The target is an endosialidase from Eubacteriales.

Target sequence: MSIMYRRIKMSVINDLINIESDSLDFGNYELATKTKKDGIEYKGDIYKIKTFNEITKLEKNGMFVYESVPGTTVHGFRSSEEDVSFIVEGTETSSITLELEPETDYKIHIDDIYVGKNKTNLGGKLSISVDLEPGREVKVDVRKAFD

Starting minibinder sequence: MESFRIGKFLIEVNKEAADGYTPWADPDIVVYEEIGPGEYKKLANLAADADSPDDPQVRLPEEEIDKKVREKAEAIVAKQQ

In silico complex, binder last:
């Protein structure tokens, strides 16, 4: 591979979505026009991605999963009944919305630092603000509060 | 945000990004079942593709988007019968 290590392949996802063994990578906030890819199979589910500098949105089986404003790139996206975790990159402070269980408390960690507990609305949505800037990867963990 | 009913099911539709307005957003559709007075159970959270099939930079006419929203909501409601 002739790519130097400072051109880290983890910046944007040029194929819009990549399947890893236990996670998804998606989004390309460097695109000037909205670009989409659908019909992507992963572990029995069908994914669709729409992404560019103004928005990144991921669907699973036609269902909302992730949305950011403005656009972002996401690495290592993992979701279970109890938690959602990922690493996110972008150019500026971004609003990230996740679909979770309705009316449920979740604990939020940013870069492994506890930042608060939020309750989802009736529709299961939880929105967080993440401070992003070029060259910074931010780890996000959102987990059901059982305590 | 708009809402309508199909029998005991409440459908909420948001045509903006979750954080606010953007012309690039697909409609977000949440389907609820009314299980008692003022009590609702979420059945599904769907997205309707608002892009023209020929060009993702062109948003479908509002009437076409409304039709897609109704069809998706009706499909979910039908599965509950």
């Amino acid at each position: 591979m002739s790519i130097m290590y400072r051109r880290i392949k983890m910046s944007v996802i040029n194929d819009l979505i990549n399947i890893e063994s236990d996670s998804l990578d998606f989004g390309n906030y460097e695109l000037a026009t909205k670009t989409k890819k659908d019909g992507i199979e992963y572990k029995g589910d069908i994914y669709k991605i729409k992404t560019f500098n103004e928005i990144t949105k991921l669907e699973k089986n036609g269902m909302f999963v992730y949305e950011s404003v403005p656009g972002t790139t996401v690495h290592g996206f993992r979701s279970s009944e109890e938690d959602v975790s990922f690493i996110v990159e972008g150019t500026e402070t971004s609003s990230i919305t996740l679909e979770l269980e309705p009316e449920t408390d979740y604990k939020i960690h940013i870069d492994d630092i506890y930042v608060g507990k939020n309750k989802t609305n009736l529709g299961g949505k939880l929105s967080i603000s993440v401070d992003l800037e070029p060259g910074r990867e931010v780890k996000v963990d959102v987990r059901k509060a059982f305590d | 945000m708009e809402s309508f009913r199909i029998g005991k099911f409440l459908i909420e539709v948001n045509k903006e990004a979750a954080d606010g307005y953007t012309p690039w957003a697909d409609p977000d559709i949440v389907v609820y079942e009314e299980i008692g007075p003022g009590e609702y159970k979420k059945l599904a959270n769907l997205a309707a593709d608002a892009d023209s099939p020929d060009d993702p930079q062109v948003r479908l006419p509002e009437e076409e988007i409304d039709k897609k929203v109704r069809e998706k909501a009706e499909a979910i409601v039908a599965k509950q019968q």

All structures and binding outcomes here were predicted by computer rather than measured.

The first candidate made the change D26->N, and the predicted effect was strongly negative. The binder's D26 had formed a salt bridge from a loop to target K50, despite the like charge of target E59 nearby. With asparagine, similar in shape but neutral, the binder could not be placed reliably, which suggests that the charge mattered. The starting design remained the template, the best design so far and the basis for the next change.

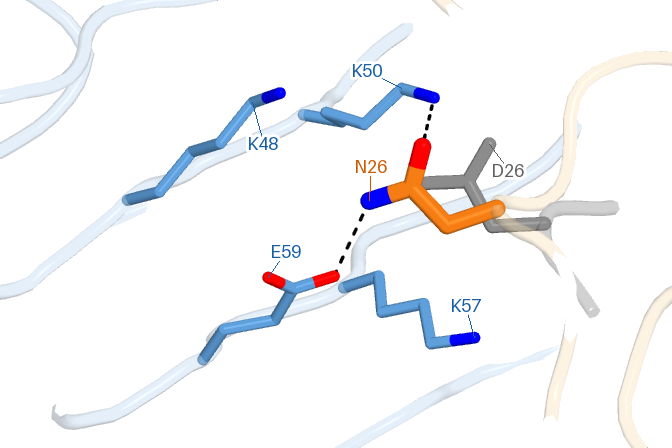
D26->N near target K48, K50, K57 and E59, with the old side chain in gray, the new one in orange and target residues in blue. Throughout, dashed lines are the polar contacts of just the one model drawn; the description keeps to bonds found in a majority of the models.

With K42->R/N45->H/D49->S/P56->K, predicted binding was much weaker. In the template, binder K42 paired with target E99, binder N45 hydrogen-bonded to target F64 and K125, and binder D49 bridged target K36, K48 and K50. Binder P56 only grazed the surface. No dependable complex emerged, and the loss could not be assigned to any one change.

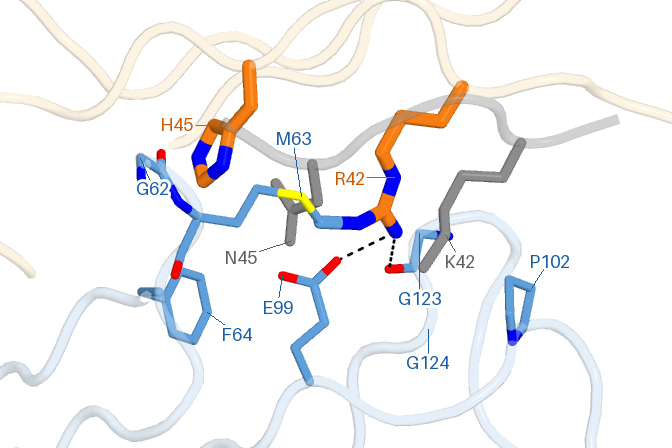
K42->R and N45->H, with target residues including F64, E99, P102 and G123.

Q57->D came out behind in the prediction. The binder's glutamine had rested against target T33 and K34 and hydrogen-bonded to the K34 backbone. An aspartate side chain is shorter and cannot donate a hydrogen bond, a possible explanation, though the new arrangement was too uncertain to inspect.

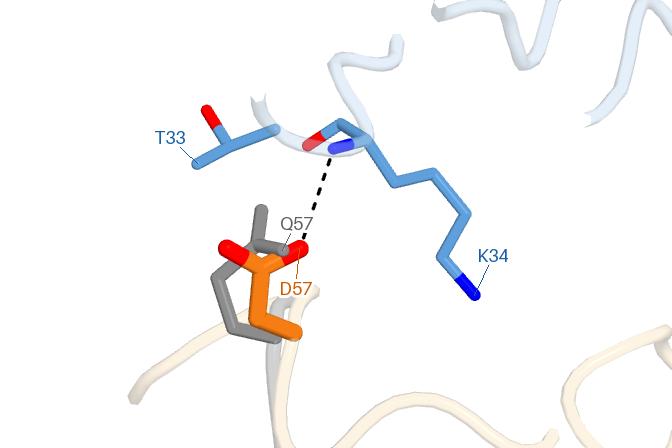
Q57->D beside target T33 and K34.

A47->V, in the binder's fourth strand, was computed to be highly favorable. Alanine had touched target E59 and made a backbone hydrogen bond with target G62. Valine kept both and also reached target K57 and F64. Its branched side chain suits a strand and probably filled space that alanine left open. Elsewhere, binder W24 gained contact with target I55, while binder A18 and D19 lost contacts. This candidate became the template.

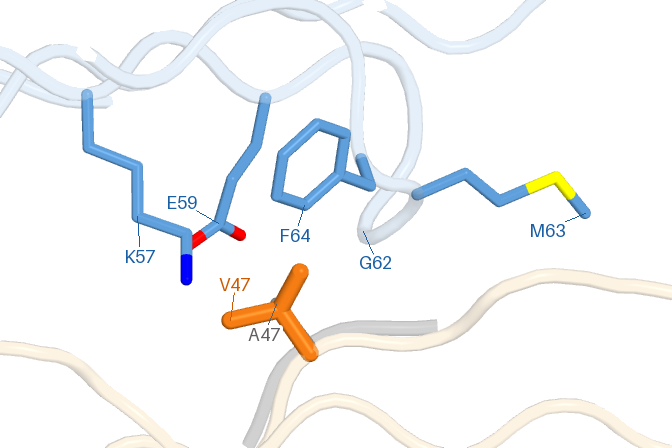
A47->V among target K57, E59, G62, M63 and F64.

D51->L was predicted to be very damaging. This binder loop aspartate had formed salt bridges with target K34 and K50, whereas leucine merely leaned on K34. Binder Q57 also lost its hold on that lysine. Nonpolar contact seemed a poor substitute for charge pairing on such a positive patch.

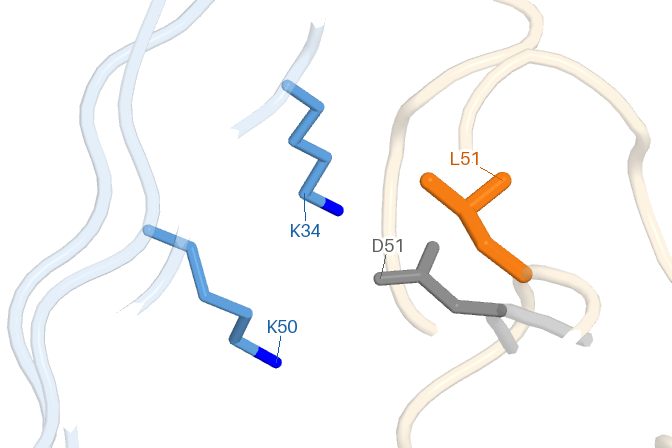
D51->L next to target K34 and K50.

For D28->Y, in the binder's third strand, the predicted effect was negative. A salt bridge to target K125 gave way to ring packing against target F64 and K125, and binder D26 lost a backbone hydrogen bond to target K57. The added surface apparently did not repay the lost polar interactions.

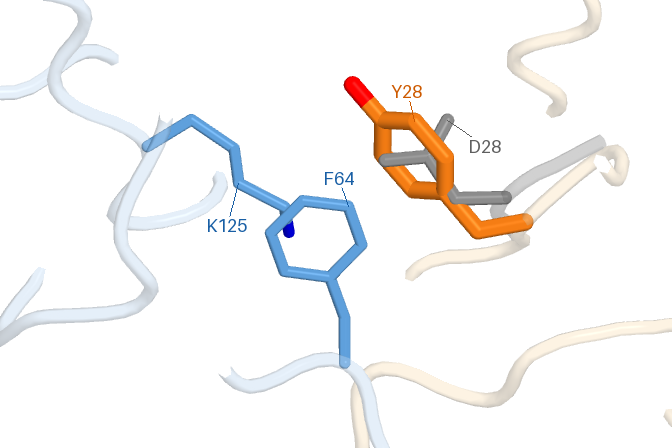
D28->Y with target F64 and K125.

D49->L left predicted binding far weaker. The binder's aspartate had sat among target K36, K48 and K50, forming a salt bridge with each. Leucine offers those charges no partner, which may be why no convincing bound structure was found.

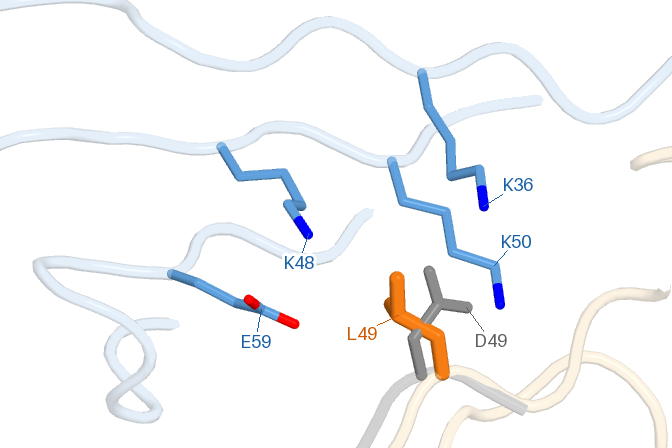
D49->L near target K36, K48, K50 and E59.

At the same position, D49->Y was computed to be highly unfavorable. Tyrosine lay against target K48, K50, K57 and E59 and hydrogen-bonded to E59, but the aspartate's salt bridges were gone. Together with the leucine result, this suggested that the lysine cluster needed a negative charge more than it needed to be covered.

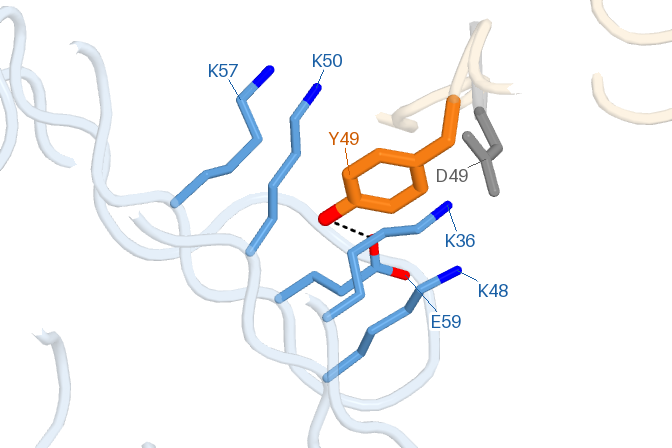
D49->Y among target K36, K48, K50, K57 and E59.

T22->I was predicted to be tolerated, with essentially no difference. The binder's loop threonine had made no lasting contact, while isoleucine reached target V69. That hydrophobic pairing brought no clear benefit, and the change was not carried forward.

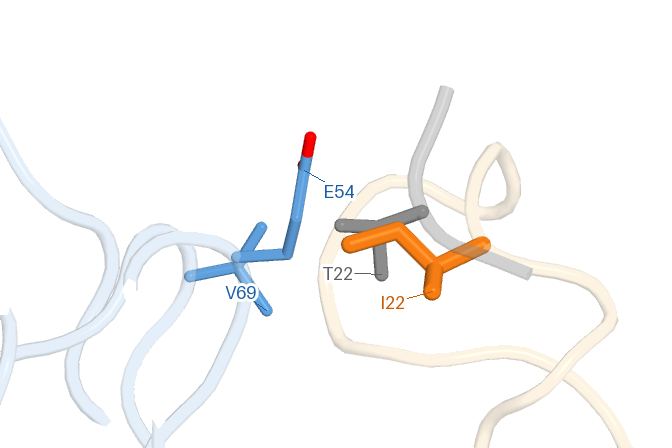
T22->I with target E54 and V69.

N45->I came out ahead in the prediction. On the binder's fourth strand, both residues made a backbone hydrogen bond with target F64 and nestled against target F64 and E99. Isoleucine gave up a hydrogen bond to E99 but added packing on target K125. The site probably suited a nonpolar group, since even glutamate and lysine have carbon stems to pack against. I45 joined V47 in the template.

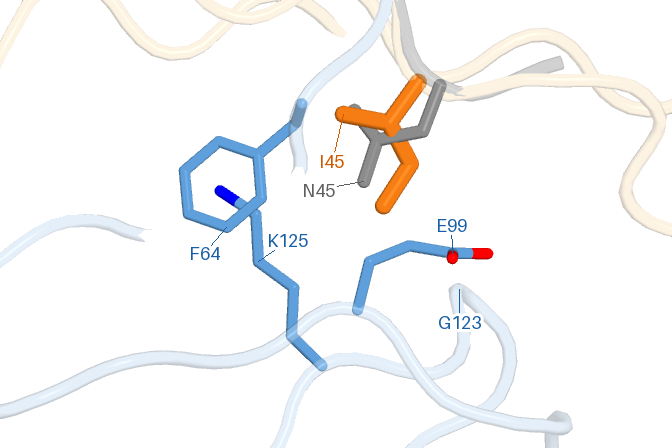
N45->I surrounded by target F64, E99, G123 and K125.

The combination D19->A/W24->H/V30->F/Q57->G was predicted to be advantageous. Binder A19 kept the contact with target V69. Binder H24 held on to target F52 and E54, let go of I55, and gained packing and a backbone hydrogen bond with target K34. Where binder V30 had only brushed target G123, phenylalanine lay against both G123 and K125. Binder G57 lost glutamine's hydrogen bond to the target K34 backbone. No change could be credited alone, and all four entered the template.

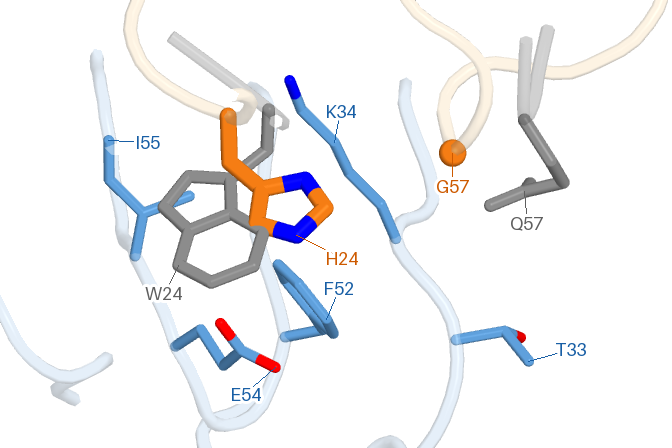
W24->H and Q57->G with target T33, K34, F52, E54 and I55.

K42->L had a strongly negative predicted effect. From the binder's fourth strand, lysine had made a salt bridge with target E99 and hydrogen bonds to the backbone of target L100 and G123. Leucine preserved only the packing on target P102 and G123, and binder Y32 lost its contacts with G123. The lysine's charged tip appeared to secure this target loop.

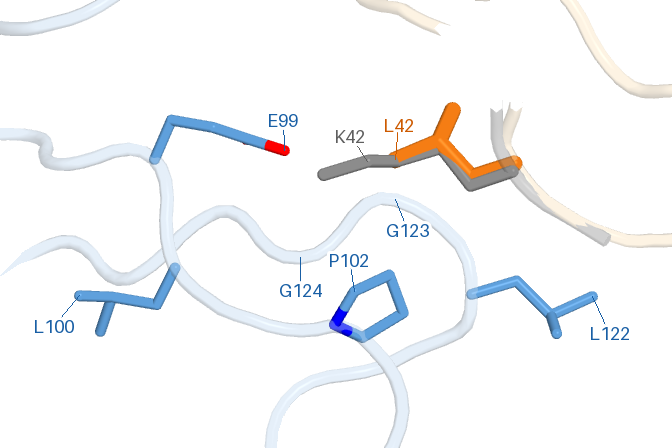
K42->L near target residues including E99, L100, P102 and G123.

V47->M fell far behind in the prediction. Methionine touched the same target residues as valine and kept the backbone bond to target G62, so its own contacts did not explain the drop. Binder D28, however, lost its salt bridge to target K57 and its contact with target F64. If alanine was too small here, methionine may have been long enough to disturb its neighbors.

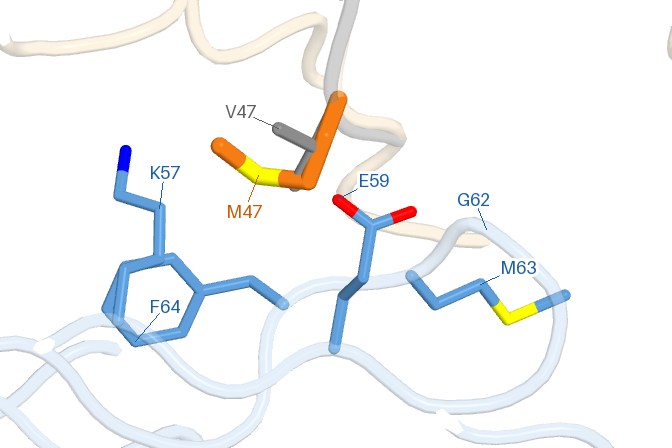
V47->M among target K57, E59, G62, M63 and F64.

With I45->R, predicted binding was weaker. Arginine gained a salt bridge to target E99 but lost isoleucine's contact with target K125, and binder D28 lost its own bridge to K125. The new positive charge may have pushed that lysine away, making one ion pair at the expense of another.

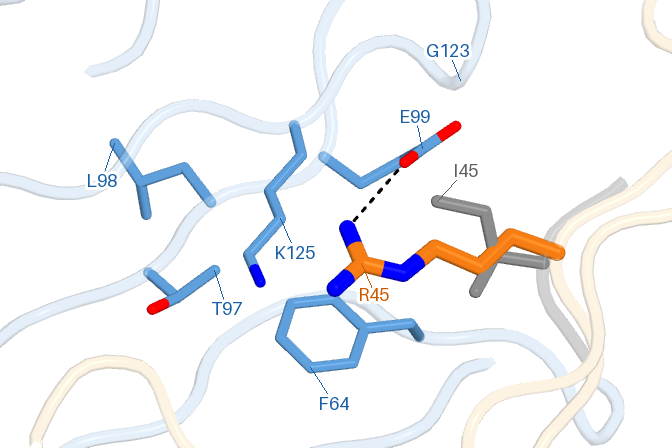
I45->R with target residues including F64, E99 and K125.

D26->N/Y32->D/K42->Y/D49->R was predicted to be severely damaging. These changes removed the binder charges that had paired with target K36, K48, K50 and E99, along with the tyrosine that lay on target L122 and G123. No trustworthy binding position was found. Single changes at binder positions 26, 42 and 49 had already been costly, so the effect of Y32->D remained unknown.

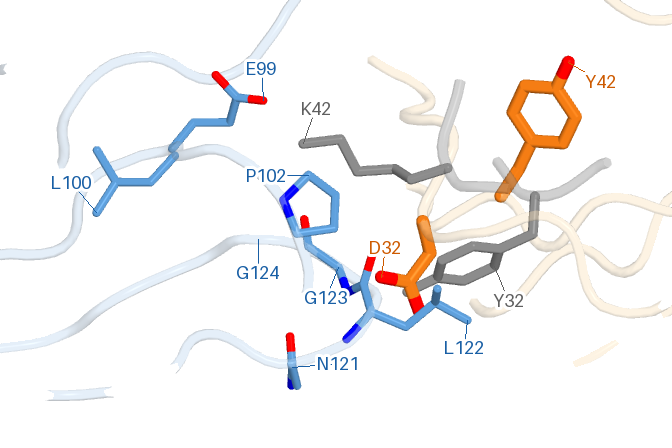
K42->Y and Y32->D laid onto the template's pose, near target E99, P102, L122 and G123.

A18->E came out about level in the prediction. The binder's loop alanine had scarcely reached the target, while glutamate met target T97 and formed a salt bridge with target K125. That lysine already had binder D28 as a partner, and binder K42 lost a hydrogen bond to target L100, either of which could have limited the gain. The template kept alanine.

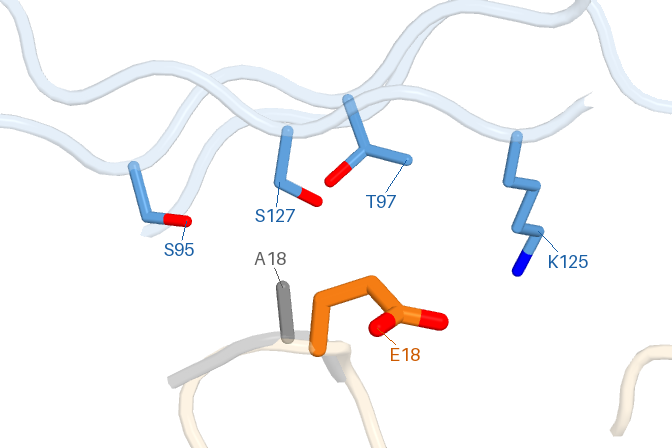
A18->E beside target S95, T97, K125 and S127.

A19->Y was computed to be unfavorable. Tyrosine retained alanine's contact with target V69, reached target S95 and hydrogen-bonded to its backbone. Only the contact between binder P56 and target K34 disappeared, so the contacts offered little explanation.

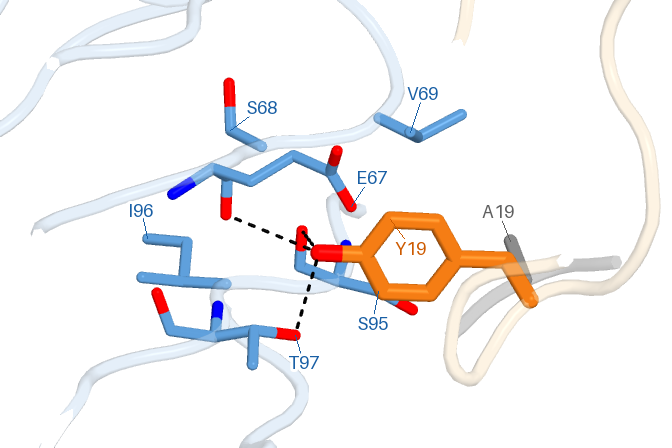
A19->Y with target residues including V69, S95 and T97.

For L46->D, predicted binding was much weaker. The binder's leucine had only skimmed target G62 and M63, and aspartate skimmed G62 alone, while binder V47 lost contact with M63. Aspartate is generally a poor strand former, so it may have unsettled the stretch between binder I45 and V47, both bonded to the target's backbone.

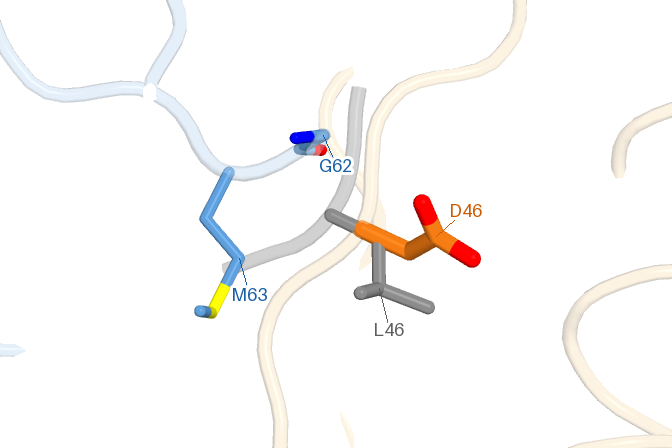
L46->D next to target G62 and M63.

The predicted effect of H24->F/D28->E/I45->L/L46->R was negative. Binder F24 added contact with target I55, binder R46 settled against target M63, and binder L45 kept isoleucine's partners. Binder E28 still paired with target K125 but no longer with K57, and binder D26 and K42 each lost a hydrogen bond. Those polar losses may have outweighed the added packing, though no single change could be blamed.

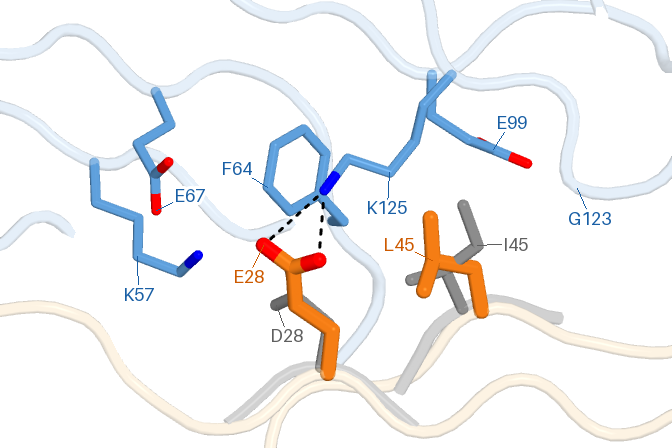
I45->L and D28->E among target K57, F64, E67, E99, G123 and K125.

The best design overall carried D19->A/W24->H/V30->F/N45->I/A47->V/Q57->G. Its interface was modelled with confidence, and its predicted binding was much stronger than that of the starting design.

Final sequence: MESFRIGKFLIEVNKEAAAGYTPHADPDIFVYEEIGPGEYKKLAILVADADSPDDPGVRLPEEEIDKKVREKAEAIVAKQQ

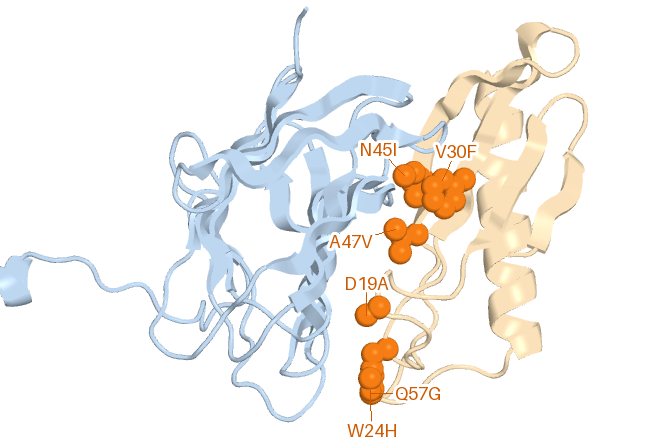
The whole final complex, with the target in pale blue, the binder in pale orange and side chains that differ from the start as orange spheres.

Against this target, the predictions favored a binder strand that hydrogen-bonds to the backbone of target G62 and F64 and carries compact, branched hydrophobic side chains: isoleucine at 45 and valine at 47, with leucine retained between them. Around that strand they favored matched charges. Binder D26, D49 and D51 faced the target's patch of K34, K36, K48 and K50, binder D28 paired with target K57 and K125, and binder K42 held target E99 and the nearby backbone. Binder H24, F30 and Y32 added ring packing, although none was tested alone.

The predictions argued against trading those charges for neutral or hydrophobic groups, and against methionine at binder position 47, arginine at 45, aspartate at 46 or 57, and tyrosine at 19. Extra contacts from binder positions 18 and 22 left predicted binding about the same.